The target is a DksA C4-type domain-containing protein from Nannocystis pusilla.

Target sequence: MRKLSFWTLDEGQQIRAINEAADELDRLQSHNSFMQQQVDALRRQVDSQRSEIGQLKAAMQAVCDLLVDLDLVEEEALGYRIDAAIAEAAAEAASAASPAAASPSPFGPPAPAPSLVANEAICSRCRREVPARDITFTDRGPVCESCLPAQAFESGE

Starting binder sequence: SRRNTREATLRIIKEHLAIAKRRLREAEALLPASGSEENVRTLRIRIKILKVFIEIVEEAIANS

This is the structural model for those sequences.
Amino acid sequence: MRKLSFWTLDEGQQIRAINEAADELDRLQSHNSFMQQQVDALRRQVDSQRSEIGQLKAAMQAVCDLLVDLDLVEEEALGYRIDAAIAEAAAEAASAASPAAASPSPFGPPAPAPSLVANEAICSRCRREVPARDITFTDRGPVCESCLPAQAFESGE
Amino acid sequence: SRRNTREATLRIIKEHLAIAKRRLREAEALLPASGSEENVRTLRIRIKILKVFIEIVEEAIANS
Repeated sequence: MRKLSFWTLDEGQQIRAINEAADELDRLQSHNSFMQQQVDALRRQVDSQRSEIGQLKAAMQAVCDLLVDLDLVEEEALGYRIDAAIAEAAAEAASAASPAAASPSPFGPPAPAPSLVANEAICSRCRREVPARDITFTDRGPVCESCLPAQAFESGE
Repeated sequence: SRRNTREATLRIIKEHLAIAKRRLREAEALLPASGSEENVRTLRIRIKILKVFIEIVEEAIANS
């Protein structure tokens, strides 16, 4: 079967091979579009978490200022203790990232081939994996059908 | 009166303490279900910061 004729296909075989390649390209393009959608949802999720951390820091600062005003803590000692805790948390997170992330490359190794069937998405509200077609993309992120009424209720008050 | 201001300020501090404890429970509940390494890293940092903040505030209130 793989003799010299492997280089020369008849016209019917060439057309079928072209059609199969076009179908595979279409499947790859659909997968790529779905992956882009997943990346965008995760990006919005990360941005939301950064905003939440900023709000937490602001609230903590306000409470710390009140503690100093009451003379319950000394401002410099409090600041040092908070800064040390943040540094420790960041160091622990870096250590726990993964032994596989010990790669020294700034680009990292290519991710292991994830399942080509990435038909599931993570709900930003309940954090469950649900089929991607059951996800509604809202201003607050991807939300499953079970969480959608609660999301709409928050915005519709 | 300085006593009334102190009591009002302590009440505000205790309200934020309760909020921080709720946020800690929420963050801890999300950690096992998280699928993203970046999300896990962010949650662990938030949990650690919340724990330290709660300890500081509780110590301060106990000494008040």

All structures and outcomes here come from computation, and none has been measured by experiment.

## Candidate 1: T9I

What does T9I, in the binder's first helix, do to the starting design?

Prediction: The two perform about equally in silico. Threonine and isoleucine both lie against target L66 and L70, so the more hydrophobic side chain finds no new partner. The starting design remains the parent.

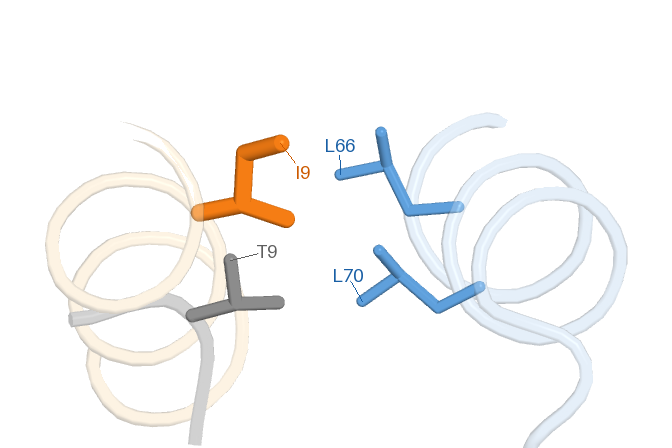
T9I, with the old side chain in gray, the new one in orange, and target L66 and L70 in blue. Dashes in these pictures mark polar contacts in a single prediction; only those that persist from model to model count as bonds in the text.

## Candidate 2: I45A

How does the binder respond to I45A in its second helix?

Prediction: It outperforms the parent in silico. Isoleucine contacts target A89 and A93, whereas alanine meets target P106. The binder shifts, bringing its R23 against target L56 and its I49 against target A85 and P106, while its R46 loses a salt bridge to target E52. The smaller side chain may let the helix settle more favorably. I45A is carried forward.

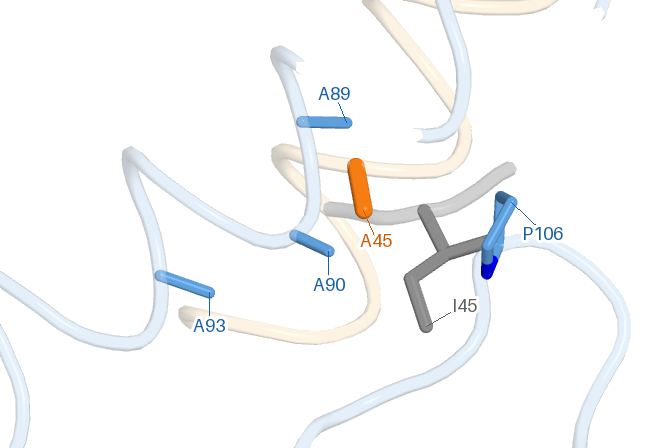
I45A beside target A89, A90, A93 and P106.

## Candidate 3: R41N and L50R

What follows from pairing R41N and L50R in the second helix?

Prediction: The pair is inferior by the score. Binder R41 rests against target A93 and A97, but asparagine only grazes target A96. Binder position 50 still meets target L56, now with a charged side chain. Either the lost contact or the charge beside a leucine could be responsible.

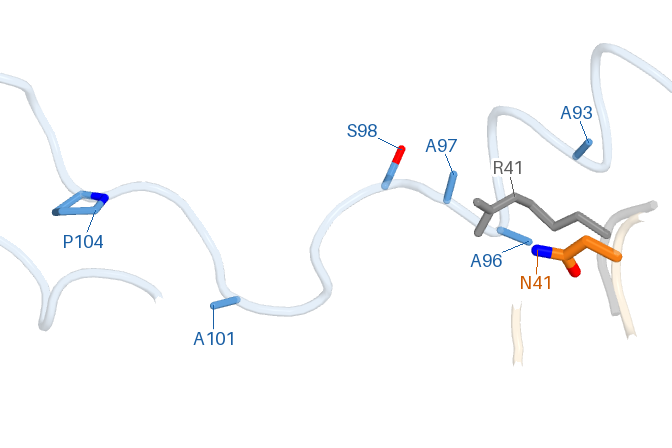
R41N near target A93, A96 and A97.

## Candidate 4: R46N and L50I

How do the second-helix replacements R46N and L50I fare together?

Prediction: They are predicted to stabilize the complex. At binder position 46, arginine's contact with target I53 gives way to light contacts with target I53, K57 and F137. At position 50, isoleucine reaches target I53 and K57 as well as L56. The binder moves, and its R23 gains a salt bridge to target E52 and a hydrogen bond to target Q55. This rearrangement may explain the gain, though neither replacement is tested alone. Both enter the parent.

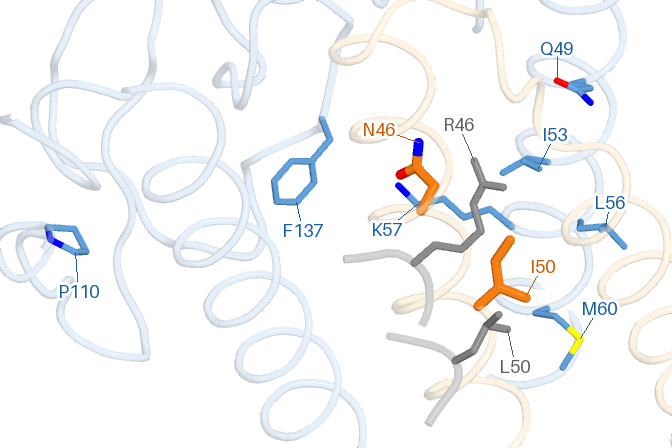
R46N and L50I with target I53, L56, K57 and F137.

## Candidate 5: R23L and S34E

What happens with R23L in the first helix and S34E in the connecting loop?

Prediction: The candidate underperforms in silico. Leucine at binder position 23 touches target E52 and L56 but cannot make arginine's salt bridge or hydrogen bond. Binder S34 has no consistent partner, and glutamate only brushes target V46. The lost polar bonds are a plausible cause, although the binder also shifts and S34E may contribute.

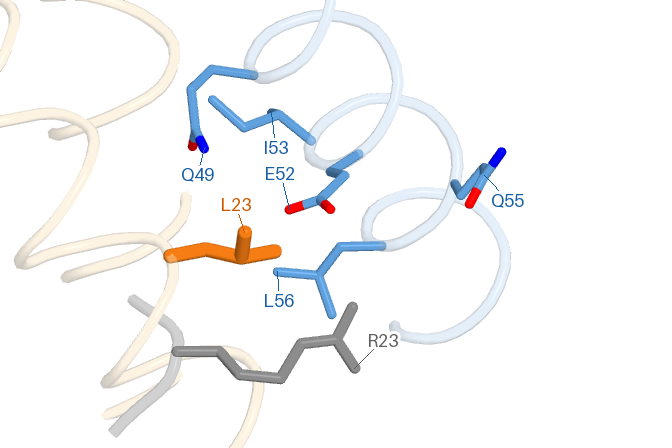
R23L facing target E52, Q55 and L56.

## Candidate 6: R6M and N46Q

How does R6M in the first helix combine with N46Q in the second?

Prediction: The combination is far inferior by the score. In the parent, binder R6 lies against target L72, and binder N46 skims target I53, K57 and F137. The candidate cannot be placed reliably on the target, so there are no new contacts to explain the drop.

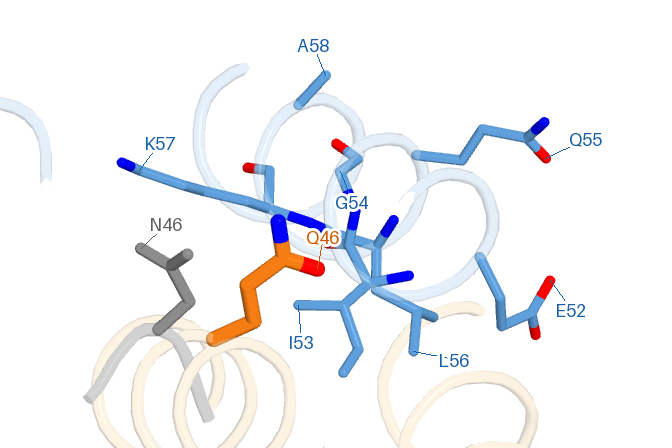
N46Q, with the candidate overlaid on the parent's pose, near target I53, L56 and K57.

## Candidate 7: S34E and N46Q

What if N46Q is instead accompanied by the loop replacement S34E?

Prediction: This candidate underperforms by a wide margin in silico. Binder position 34 remains without a steady partner, while Q46 leans on target I53. Binder R23 loses its hydrogen bond to target Q55, and binder L24 leaves target L56, though other contacts form. Two large drops share N46Q, suggesting that the longer amide fits this parent poorly, but neither isolates it.

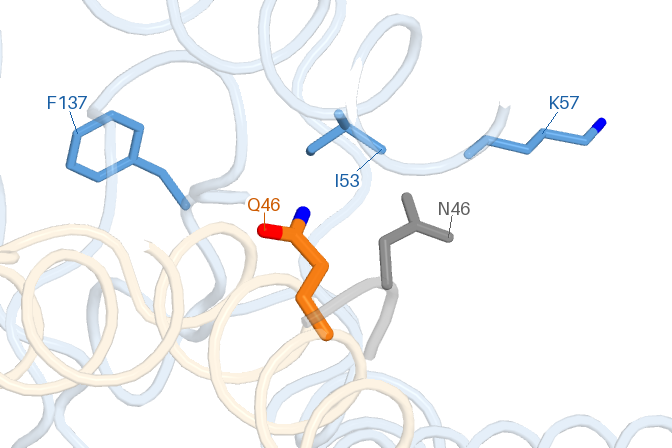
N46Q beside target I53, K57 and F137.

## Candidate 8: T9I and I50L

What comes of T9I in the first helix together with I50L, which restores the original leucine in the second?

Prediction: The result is superior by the score. Binder position 9 moves from target L70 to L66, and position 50 trades target I53, L56 and K57 for M60, a good chemical match for leucine. The repositioned binder also sets its H16 against target L56 and A59. T9I alone is neutral in the starting design, so the benefit may depend on the combination or on the new orientation. This candidate becomes the parent.

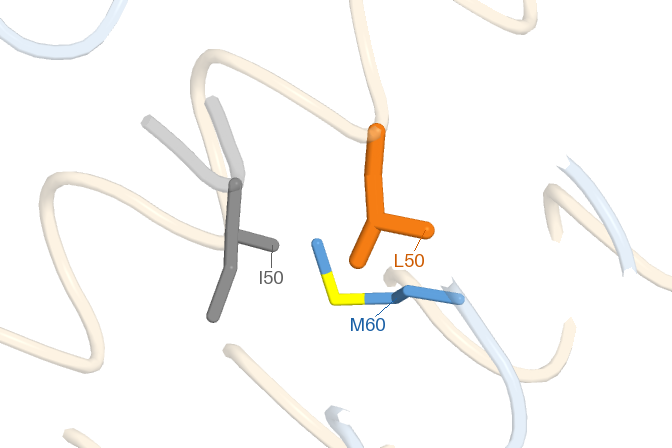
I50L next to target M60, with the old binder overlaid on the new pose.

## Candidate 9: R23Y and L30H

What is the effect of two first-helix replacements, R23Y and L30H?

Prediction: The candidate ties with the parent by the score. Binder Y23 still touches target E52 and exchanges the salt bridge for a backbone hydrogen bond with target Q49. Binder H30 keeps leucine's contacts with target Q45 and V46 and adds L42. Gains and losses may cancel, and neither replacement is kept.

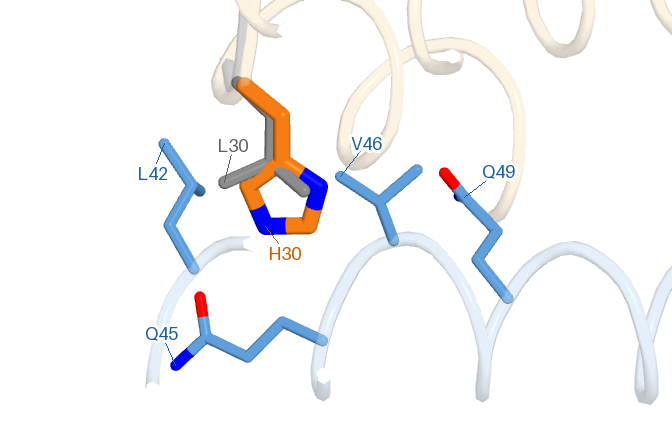
L30H among target L42, Q45, V46 and Q49.

## Candidate 10: R23H

How does the first-helix replacement R23H fare alone?

Prediction: It is predicted to destabilize the complex. Histidine, shorter and mostly uncharged, gives up the salt bridge to target E52 and rests against target L56. The binder shifts, and its E26 loses a backbone hydrogen bond with target Q49. Polar bonding to this part of the target therefore seems useful.

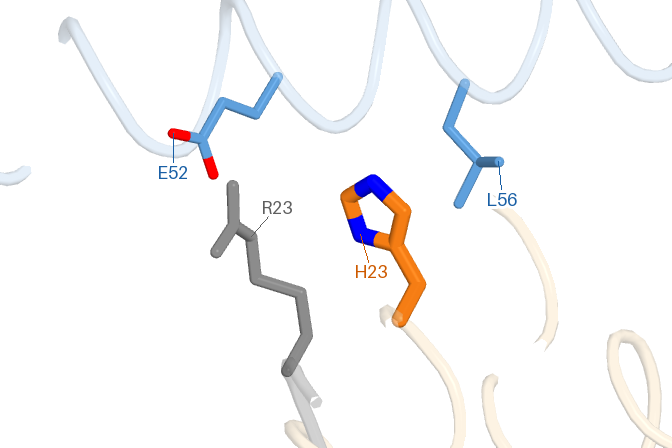
R23H near target E52 and L56, with the old binder overlaid on the new pose.

## Candidate 11: G35L and F53Y

What do G35L in the loop and F53Y in the second helix do together?

Prediction: They are predicted to destabilize the complex greatly. Binder F53 sits in a hydrophobic patch formed by target M60, V63, C64, L67, L78 and I82. As the binder moves, tyrosine loses target V63, L67 and L78 and meets the polar K57 and Q61, perhaps because its hydroxyl is costly to bury. Binder position 35 swaps faint contacts with target V46 and R50 for contact with V39, which may also matter.

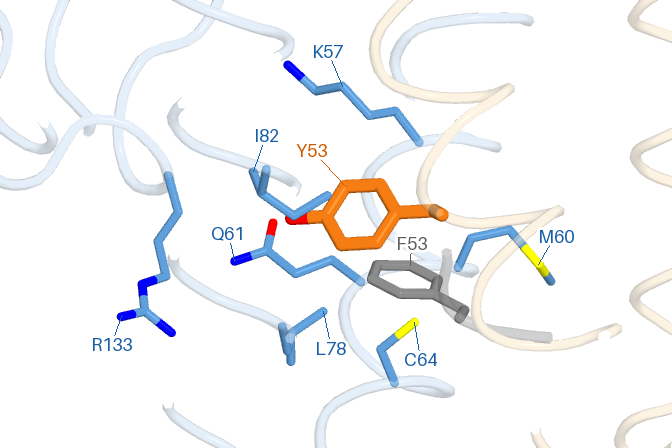
F53Y with target K57, M60, Q61, C64 and I82, the old binder overlaid on the new pose.

## Candidate 12: I9V and F53Y

What if F53Y is paired with I9V in the first helix?

Prediction: The candidate is far inferior to the parent by the score. Valine preserves the contact with target L66, while the binder again shifts and its Y53 leaves target V63, L67 and L78 for K57 and Q61. The same displacement with a different companion points to tyrosine as the likely cause, although it is never tested alone.

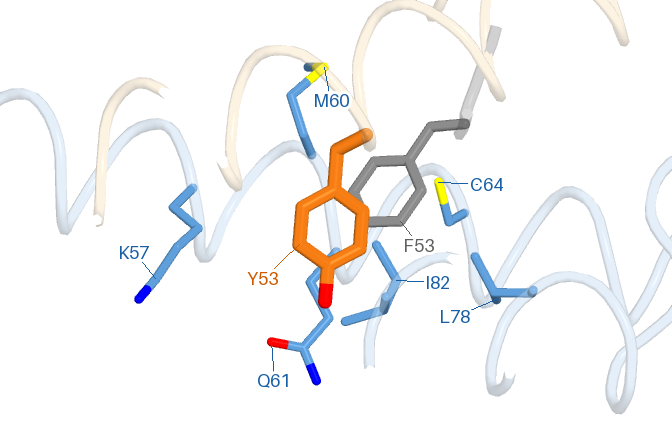
F53Y beside target K57, M60, Q61 and L78, with the old binder overlaid on the new pose.

## Candidate 13: R23H and A27Y

How do R23H and A27Y, a turn apart in the first helix, compare with the parent?

Prediction: Together they underperform in silico. Binder position 23 again trades the salt bridge with target E52 for contact with L56. Binder A27 grazes target Q49, and the much larger tyrosine only brushes target I53 and L56. The added bulk apparently fails to make up for R23H.

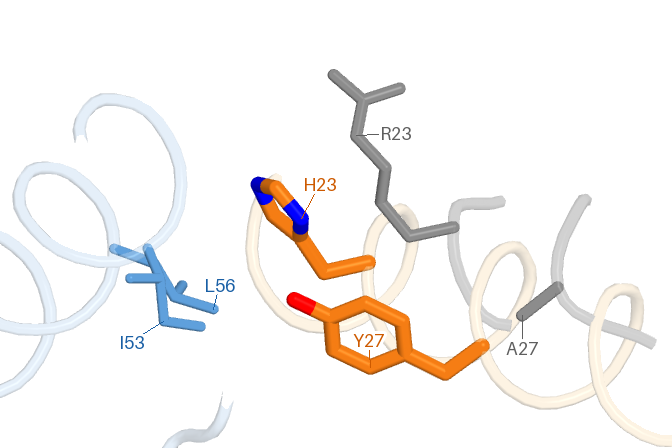
R23H and A27Y near target I53 and L56, with the old binder overlaid on the new pose.

## Candidate 14: R2P

What does R2P do at the start of the first helix?

Prediction: The predicted stability of the complex is essentially unchanged. Neither residue makes lasting contact with the target, and proline is generally tolerated in a helix's first turn. The parent keeps R2.

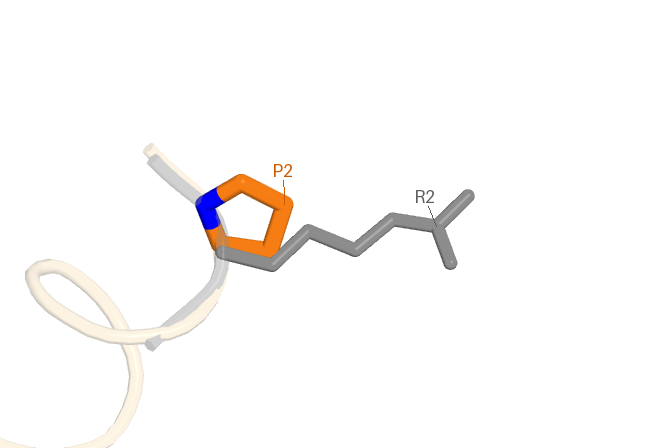
R2P, with the old binder overlaid on the new pose and no target residue near enough to draw.

## Candidate 15: L50A

How does the binder respond to L50A in the second helix?

Prediction: It underperforms severely in silico. Binder L50 contacts target M60, whereas the alanine version has no dependable placement on the target. A methyl group probably leaves too little hydrophobic bulk to support the interface or the binder's own fold.

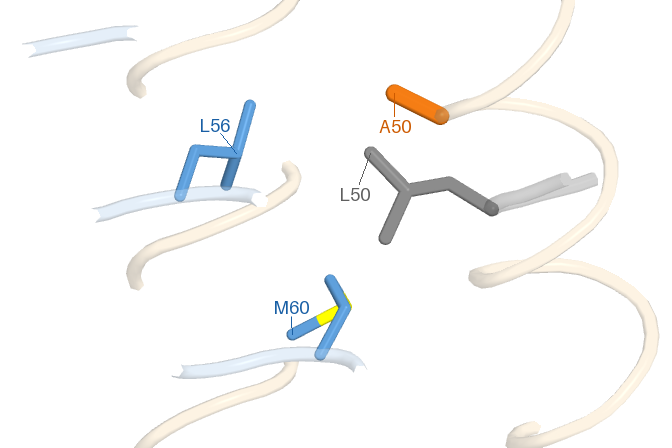
L50A beside target L56 and M60.

## Candidate 16: E26Q and N46S

What results from E26Q in the first helix and N46S in the second?

Prediction: The candidate is level with the parent by the score. Binder Q26 keeps the backbone hydrogen bond with target Q49 and removes a negative charge near target E52. Binder S46 touches target M60, as asparagine does. Relieving the apparent repulsion brings no net benefit in this pair, and the parent stands.

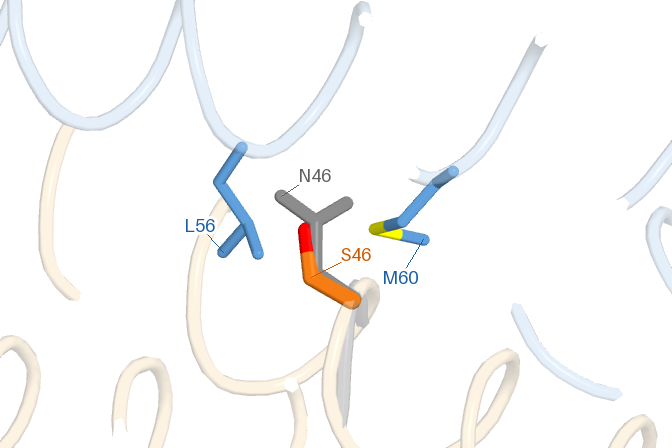
N46S near target L56 and M60, with the old binder overlaid on the new pose.

## Candidate 17: N46Q and F53L

How do N46Q and F53L fare together in the second helix?

Prediction: They roughly match the parent in silico and are not kept. Of phenylalanine's target partners, binder L53 retains only C64 and L67. Binder Q46 keeps target M60, adds L56 and forms a hydrogen bond to the backbone of target I53, which may offset the smaller hydrophobic footprint. Glutamine's effect thus seems to depend on its surroundings, given candidates 6 and 7.

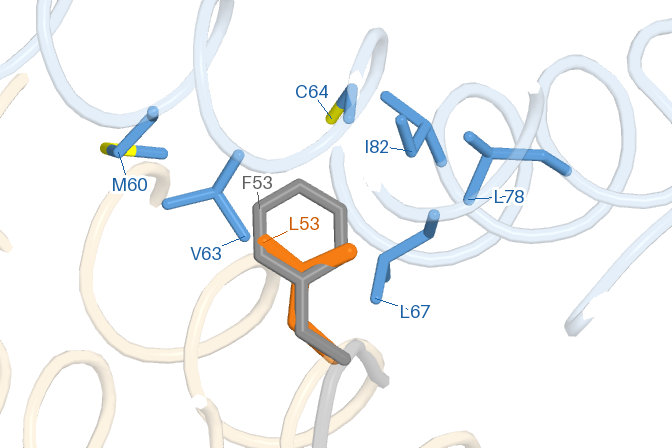
F53L among target M60, V63, C64, L67, L78 and I82.

## The final design and what the target wants

The best design overall is candidate 8, which carries T9I, I45A and R46N. It far outperforms the starting design in silico, and its interface is modelled with confidence.

Final binder sequence: SRRNTREAILRIIKEHLAIAKRRLREAEALLPASGSEENVRTLRANIKILKVFIEIVEEAIANS

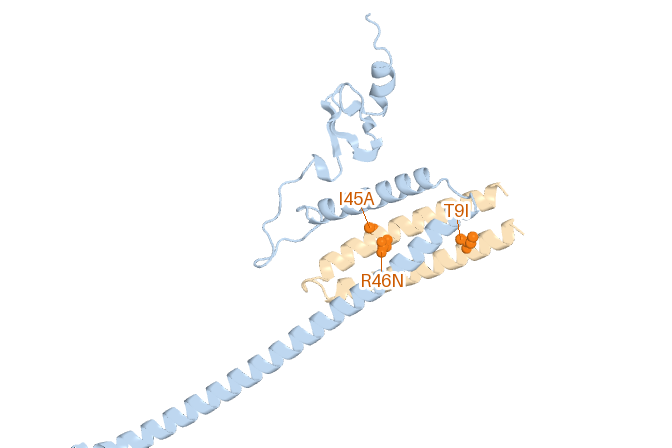
The final complex, with the target in pale blue, the binder in pale orange and the side chains that differ from the start as orange spheres.

The predictions favor a hydrophobic center, with binder I49, L50 and F53 gathered around target M60 and F53 extending to target V63, L67 and L78. Binder I9, I13 and I56 continue this nonpolar surface. Nearby, alanine is preferred to isoleucine at binder position 45. Position 46 accommodates a short polar residue, and glutamine in only one of the settings tried.

Around that center, the modelled interface is polar. Binder R23 pairs with target E52, and tyrosine holds level there in the company of L30H. Binder E38 pairs with target R50, binder K48 with target E88 and E92, and binder E55 with target R81, although no replacement tests these pairs directly.

The predictions argue against alanine at binder position 50 and histidine at 23. Less directly, because the evidence comes from paired replacements, they disfavor tyrosine at 53, leucine at 23 and arginine at 50. They favor keeping bulky nonpolar side chains at 50 and 53, a small one at 45, and a residue at 23 that maintains polar bonding with the target.